# Substitutions in a nanobody directed at a Desulfobotulus nickel transport protein

The target is a nickel transport protein from Desulfobotulus, and the sequence used may represent one domain of it. The site consists mainly of β-strands, with adjoining loops and a little helix, and it mixes hydrophobic, polar and acidic side chains.

Target sequence: MKFRKLLTVPLAIGFMSLPLTAMAHTPLFSCFDNADGTIYCEGGFSDGSTAAGVPVIVKNGKGEEIQRLVLSRTSDIEFEKPKGNYSVLFDGGEGHRIEIPGSQIFE

The binder is a nanobody (VHH) of 115 residues, with three binding loops, CDR1 to CDR3.

Starting sequence: EVQLVESGGGLVQAGESLRLSCAASGSIFGISQVGWYRQPPGKQREGVAAISVWGRIHYAESVKGRFAISKANAKNTVYLQMNSLRPEDTAVYYCKVQLGATEYWGQGTQVTVSS

Backbone model:
Amino acid sequence: MKFRKLLTVPLAIGFMSLPLTAMAHTPLFSCFDNADGTIYCEGGFSDGSTAAGVPVIVKNGKGEEIQRLVLSRTSDIEFEKPKGNYSVLFDGGEGHRIEIPGSQIFE
Amino acid sequence: EVQLVESGGGLVQAGESLRLSCAASGSIFGISQVGWYRQPPGKQREGVAAISVWGRIHYAESVKGRFAISKANAKNTVYLQMNSLRPEDTAVYYCKVQLGATEYWGQGTQVTVSS
Repeated sequence: MKFRKLLTVPLAIGFMSLPLTAMAHTPLFSCFDNADGTIYCEGGFSDGSTAAGVPVIVKNGKGEEIQRLVLSRTSDIEFEKPKGNYSVLFDGGEGHRIEIPGSQIFE
Repeated sequence: EVQLVESGGGLVQAGESLRLSCAASGSIFGISQVGWYRQPPGKQREGVAAISVWGRIHYAESVKGRFAISKANAKNTVYLQMNSLRPEDTAVYYCKVQLGATEYWGQGTQVTVSS
């Protein structure tokens, strides 16, 4: 008597095609500390589309928005490093958000 | 789902080298940021080295010139070569992969450097 319903996953039709879904619109976002008092971030999407104009929100340690920016035409931005704890949110819309804590942003 | 398996930690004497590896269960390193973080005893986790999705490499100041991060996309593996180790490099080392909105962390591997 096995009660494990294994199985039954009907959408296993495929074989797993490697990253054809990498052509999906997956957000990409990275931030680095320039060590001159500024933070540099760049964004993009896995299908090669631009992230220009995507909002970038800087939050303090309480999660409150302290600065609101948008990525430039080259899909990057620089801003003054916040004092204290902070995070940086790439807001590409529902399902396309990446939030990076300031503690993970280094040179 | 991506699983990360770290290896290469251990106990060494100051001045020696170690190489950490982090193997991923899928072909994801071409579209992800990958990096190494460490948590020293009694301290917060801190960044060590990272490769952005665009190939830029960054190091914490305390490890520049001694550590080298690399990845082999065909092997789904990221490495951290750690040279000239010091007692203050003692920590649990974690690899991290940021794939889209999702981040994955390894379980950590202990590196202990005795004087």

All structures and binding outcomes are computed predictions, with no experimental measurement behind them. Each trial modifies the best design so far, called the template, and is compared with it. Residues are numbered sequentially along each chain, not by an antibody scheme.

## Trial 1. S52->N

Binder S52, in CDR2, rests against target F32 and is replaced by asparagine. Assessed against the template, the S52->N variant is predicted to bind better.

N52 lies against target S30 and forms a hydrogen bond with it. The longer amide side chain probably reaches a polar partner that serine cannot. The substitution is carried forward.

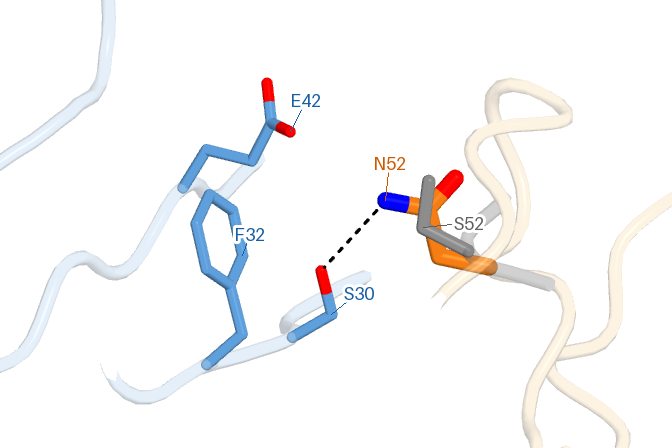
S52->N beside target S30, F32 and E42, with the old side chain in gray, the new one in orange and target residues in blue. Throughout, dashed lines are the polar contacts of just the one model drawn; some don't hold up in repeat predictions, and the text doesn't count them.

## Trial 2. G100->R

Binder G100, in CDR3, only grazes target T26, P27 and I98. The G100->R variant is expected to bind the target far worse.

No reliable pose emerges, so the arginine's contacts are unknown. A long, charged side chain may not fit here, or the loop may need the flexibility of glycine. The template keeps G100.

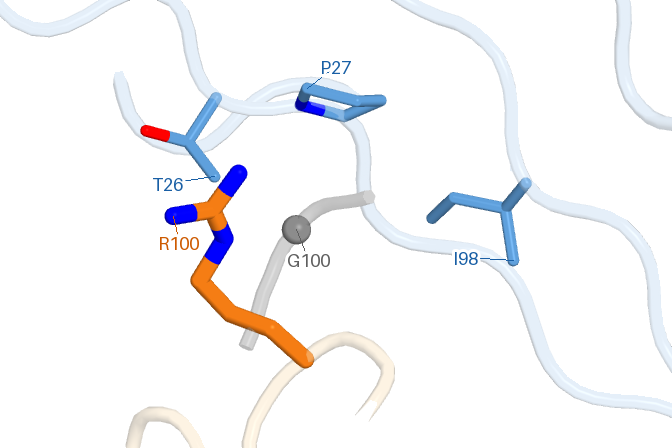
G100->R with target T26, P27 and I98.

## Trial 3. V53->A

Binder V53, in CDR2, packs against target L28. The predicted effect of V53->A on affinity is strongly beneficial.

A53 retains only a marginal contact with L28, but binder S32 in CDR1 now lies against target L28 and F29 and hydrogen-bonds to the latter's backbone. Removing two methyl groups plausibly lets the neighbouring loop settle onto the target strand. A53 joins N52 in the template.

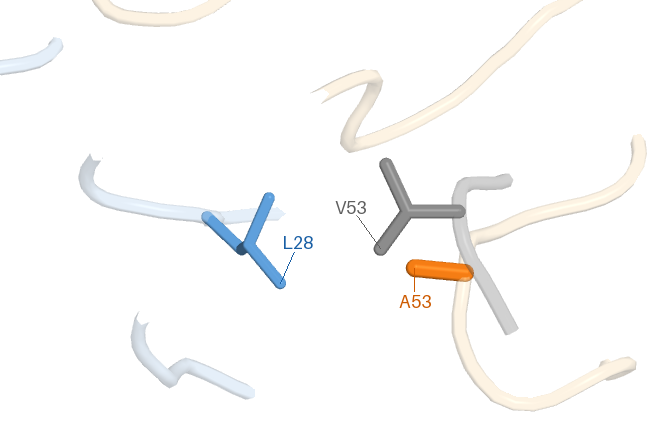
V53->A with target L28.

## Trial 4. A101->S

Binder A101, in CDR3, lightly touches target R97 and I98. Carrying A101->S, the binder is predicted to be severely impaired in binding relative to the template.

S101 hydrogen-bonds to the backbone of target G95 and R97. Binder Q33 gains a bond to the target F29 backbone and binder A53 closes on target L28, but binder S32 loses its hold on both residues. The new bonds apparently come at the cost of a more valuable CDR1 arrangement, and the substitution is discarded.

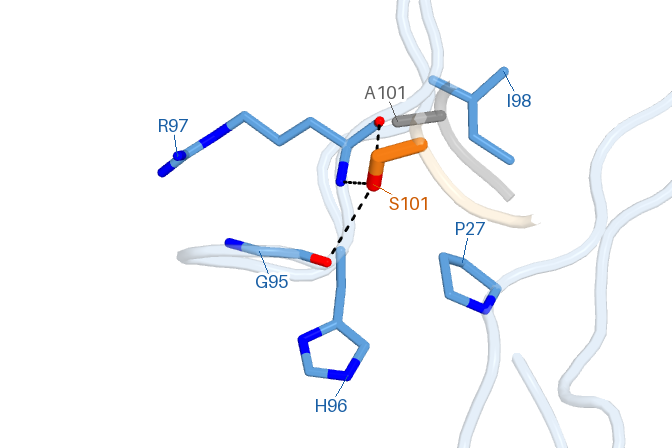
A101->S with target P27, G95, H96, R97 and I98.

## Trial 5. A53->V and G100->L

Binder A53, in faint contact with target L28, reverts to valine, while binder G100, which skims target T26, P27 and I98, becomes leucine. Compared with the template, the variant's computed binding is far worse.

The complex cannot be modelled with confidence. Since the reversion undoes the large gain of trial 3, it could account for the loss alone, and the leucine's share is unknown. Neither substitution is kept.

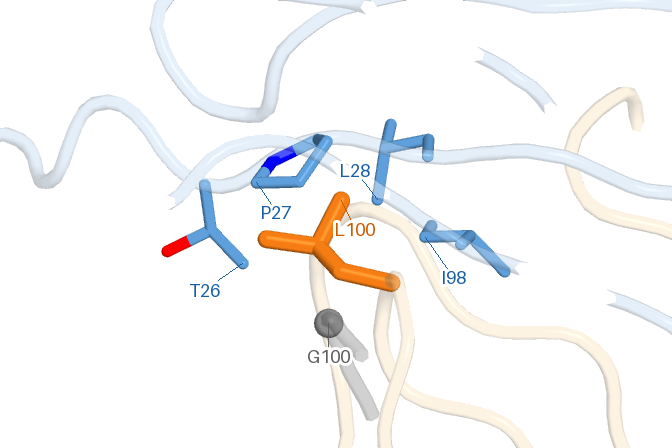
G100->L with target T26, P27, L28 and I98, the variant being superposed on the earlier design's pose.

## Trial 6. H58->R

Binder H58, in CDR2, lies against target F32 and E107. The H58->R variant binds the target far worse, according to the prediction.

R58 touches the same two residues and forms no salt bridge with E107, despite the opposite charges. Binder A53 and R56 gain packing against target L28 and E42 respectively, while binder S32 loses its contacts with target L28 and F29. As in trial 4, the cost may arise in CDR1, away from the substitution. H58 stays.

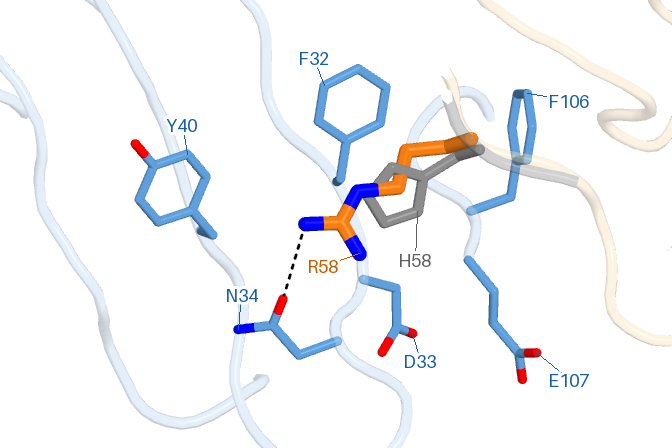
H58->R with target F32, D33, N34, Y40, F106 and E107.

## Trial 7. I28->T and F29->D

Binder I28 and F29 are hydrophobic CDR1 residues with no persistent target contact. The predicted effect of I28->T and F29->D on affinity is strongly beneficial.

T28 also lacks a stable contact, and D29 only brushes target T26 and S46. Elsewhere, binder Q33 and K96 gain hydrogen bonds to the backbone of target C31 and Q104 respectively, and binder H58 meets target F106. Binder Y37 loses its contacts with Q104, and binder E61 no longer sits near the like charge of target E107.

The benefit therefore seems indirect, perhaps because a more polar CDR1 lets the wider interface adjust. Neither substitution can be credited separately, and both enter the template.

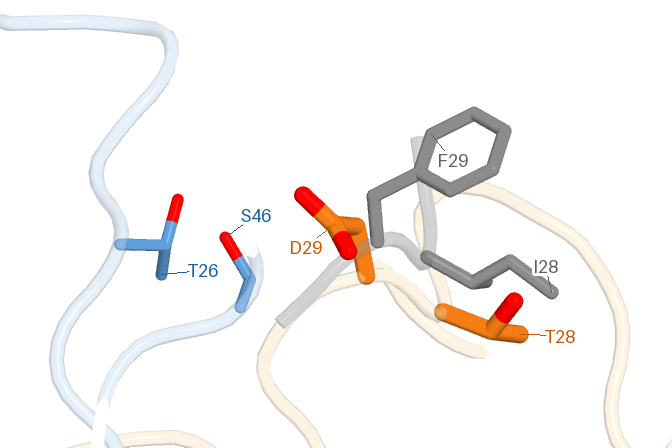
I28->T and F29->D with target T26 and S46.

## Trial 8. A101->L

In the present template, binder A101 makes glancing contact with target I98, E99 and Q104. With A101->L, the binder is expected to be impaired in binding.

L101 packs against target I98 and E99, but binder K96 and Q98 both lose their hydrogen bonds to target Q104. As with serine, a side chain larger than alanine seems to gain local contacts while disturbing better ones. The template retains A101.

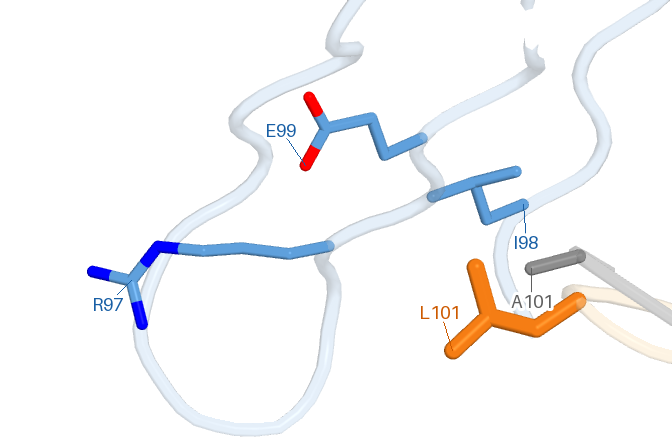
A101->L with target R97, I98 and E99.

## Trial 9. S32->P and A101->K

Binder S32 lies against target L28 and F29 and bonds to the F29 backbone, while binder A101 grazes target I98, E99 and Q104. Set against the template, the variant with S32->P and A101->K is predicted to bind far worse.

The pose shifts. P32 keeps only the L28 contact, and K101 merely skims target P27, G95, R97 and I98. Binder Q33 trades its contacts with target S30, C31 and F32 for a bond to the target F29 backbone. Proline has neither a hydroxyl nor a backbone NH to donate, and lysine may crowd CDR3, so either could be responsible. Both are dropped.

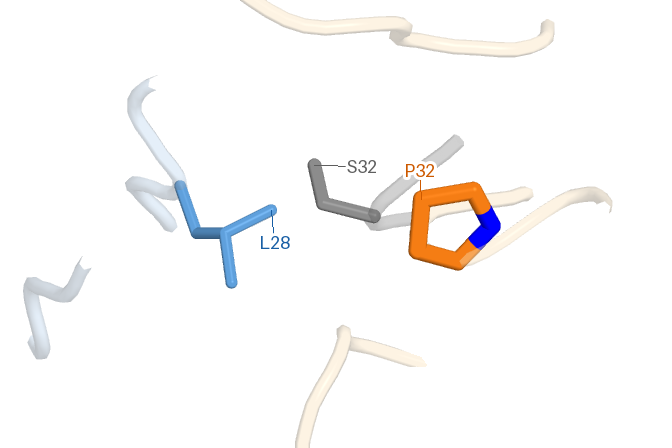
S32->P with target L28, the old binder being superposed on the new pose.

## Trial 10. I31->V

Binder I31, in CDR1, scarcely reaches target L28. The I31->V variant is expected to bind about as well as the template.

V31 makes the same faint contact, which suggests that the deleted methyl group contributes little. The template keeps I31.

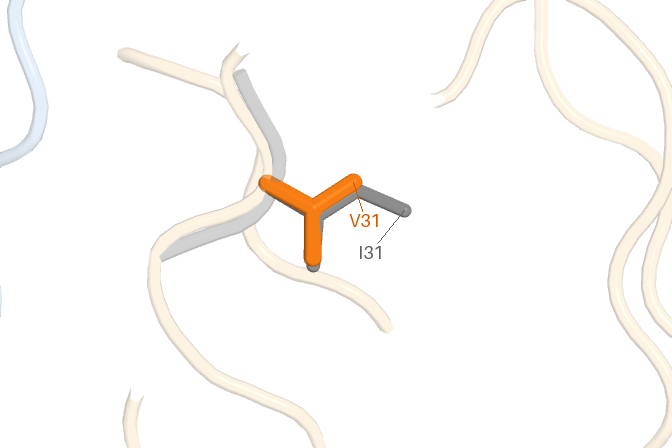
I31->V, with no target residue near enough to be drawn.

## Trial 11. D29->E

Binder D29 sits just within reach of target T26 and S46. No appreciable effect on affinity is expected from D29->E.

The longer E29 lies against S46 and hydrogen-bonds to it. At the edge of an interface, such a bond may only repay the cost of displacing water and ordering a flexible side chain. D29 remains.

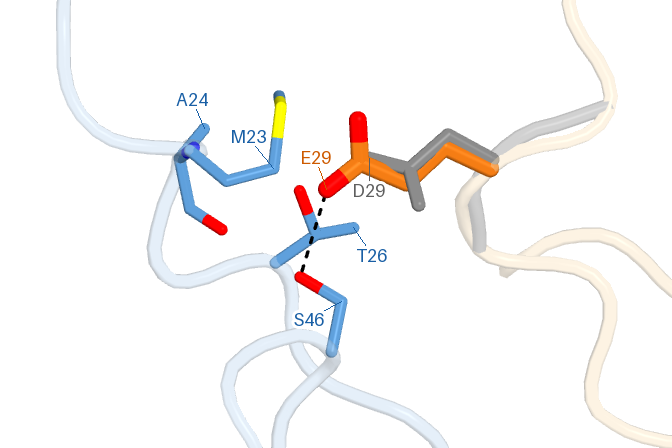
D29->E with target M23, A24, T26 and S46.

## Trial 12. G30->E

Binder G30, in CDR1, brushes target T26, P27 and L28. Carrying G30->E, the binder is essentially unchanged in predicted binding.

E30 rests against T26 but forms no salt bridge. There seems to be room for a side chain here, with little to gain from an acidic one. The substitution is not adopted.

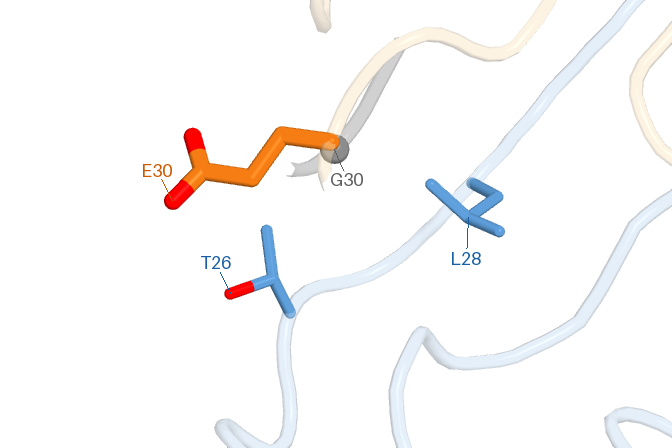
G30->E with target T26 and L28.

## Trial 13. I31->L and A50->M

Binder I31 lightly touches target L28, and binder A50, in CDR2, sits against target F32 and F106. Evaluated against the template, the variant with I31->L and A50->M has far worse computed binding.

The pose moves, leaving L31 without a stable contact and M50 only grazing target C31 and F106. Binder S32 again disengages from target L28 and F29. Methionine is plausibly too large for the space beside the two aromatic rings, although the leucine may also contribute. Neither is retained.

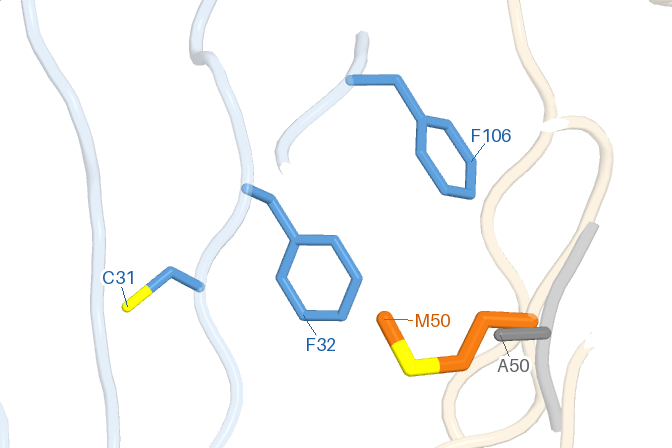
A50->M with target C31, F32 and F106, the old binder being superposed on the new pose.

## Trial 14. R56->K

Binder R56, in CDR2, lies against target F32 and Y40, hydrogen-bonds to Y40 and forms a salt bridge with target E42. The R56->K variant is predicted to bind about equally well.

K56 preserves the packing against both rings but makes neither polar interaction. A long, positively charged side chain may matter more here than those particular bonds. The template keeps R56.

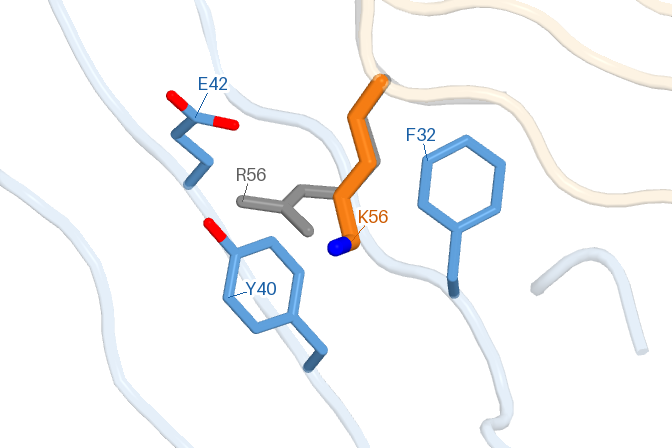
R56->K with target F32, Y40 and E42.

## Trial 15. W54->F

Binder W54, in CDR2, covers target L28, E42 and G43. The modelled effect of W54->F on affinity is negligible.

F54 covers the same residues and also target G44, while binder R56 gains packing against E42. Glycines leave the strand surface open, and either flat ring can apparently lie on it. W54 stays.

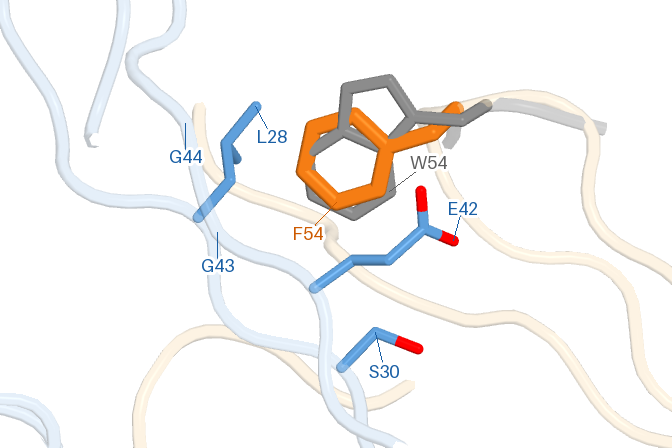
W54->F with target L28, S30, E42, G43 and G44.

## Trial 16. Q33->W

Binder Q33, in CDR1, hydrogen-bonds to target S30 and the target C31 backbone, and lies against target F32. With Q33->W, the binder is predicted to be greatly impaired in binding relative to the template.

W33 only packs against S30, and binder N52 loses its own packing on that residue. The bulky indole probably cannot reproduce the bonding of an amide, which both donates and accepts hydrogen bonds. The substitution is discarded.

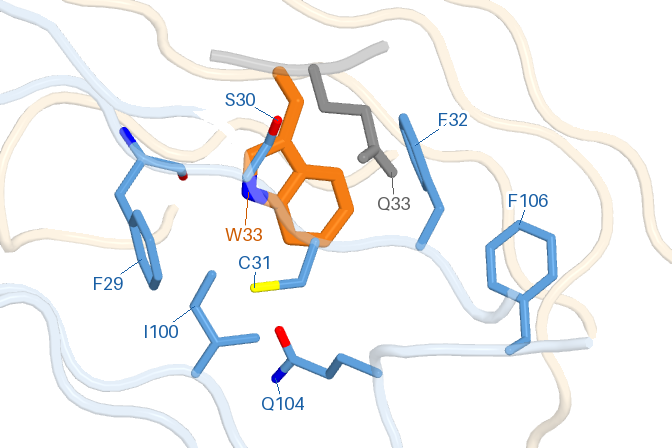
Q33->W with target F29, S30, C31, F32, I100, Q104 and F106.

## The final design and the preferences of the target

The best design is the template established in trial 7. It carries I28->T, F29->D, S52->N and V53->A, has a confidently modelled interface, and is predicted to bind far better than the starting nanobody.

Final sequence: EVQLVESGGGLVQAGESLRLSCAASGSTDGISQVGWYRQPPGKQREGVAAINAWGRIHYAESVKGRFAISKANAKNTVYLQMNSLRPEDTAVYYCKVQLGATEYWGQGTQVTVSS

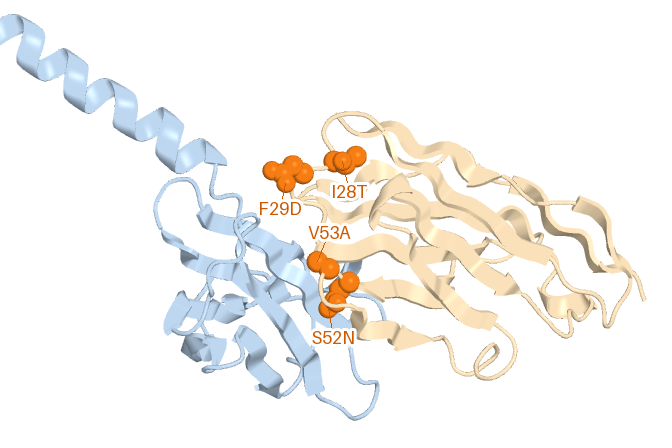
The final complex, with the target in pale blue, the binder in pale orange and the side chains that differ from the start as orange spheres.

The predictions favor a binder that meets the target strand from L28 to F32 with modestly sized polar side chains. Binder S32 bonds to the target F29 backbone, binder Q33 to target S30 and the C31 backbone, and binder N52 to target S30 and E42. Alanine at binder position 53 appears to permit this close approach, and the polar binder pair T28 and D29 is favored despite making little contact.

Around these bonds, binder Y37, A50 and H58 pack against the aromatic patch formed by target F32 and F106. Binder position 54 accepts tryptophan or phenylalanine, and position 56 arginine or lysine. In CDR3, K96, Q98 and E103 engage target Q104, and none of the variants tried improves on the small binder residues G100 and A101.

The predictions disfavor tryptophan at binder position 33, arginine at 58 or 100, and enlargement at 101. Proline at 32 and methionine at 50 are suspect, though each appears only alongside another substitution. Extra contacts from binder positions 29 and 30 bring no predicted benefit, and new contacts elsewhere are best avoided when they cost the hydrogen bonds to the target strand or to target Q104.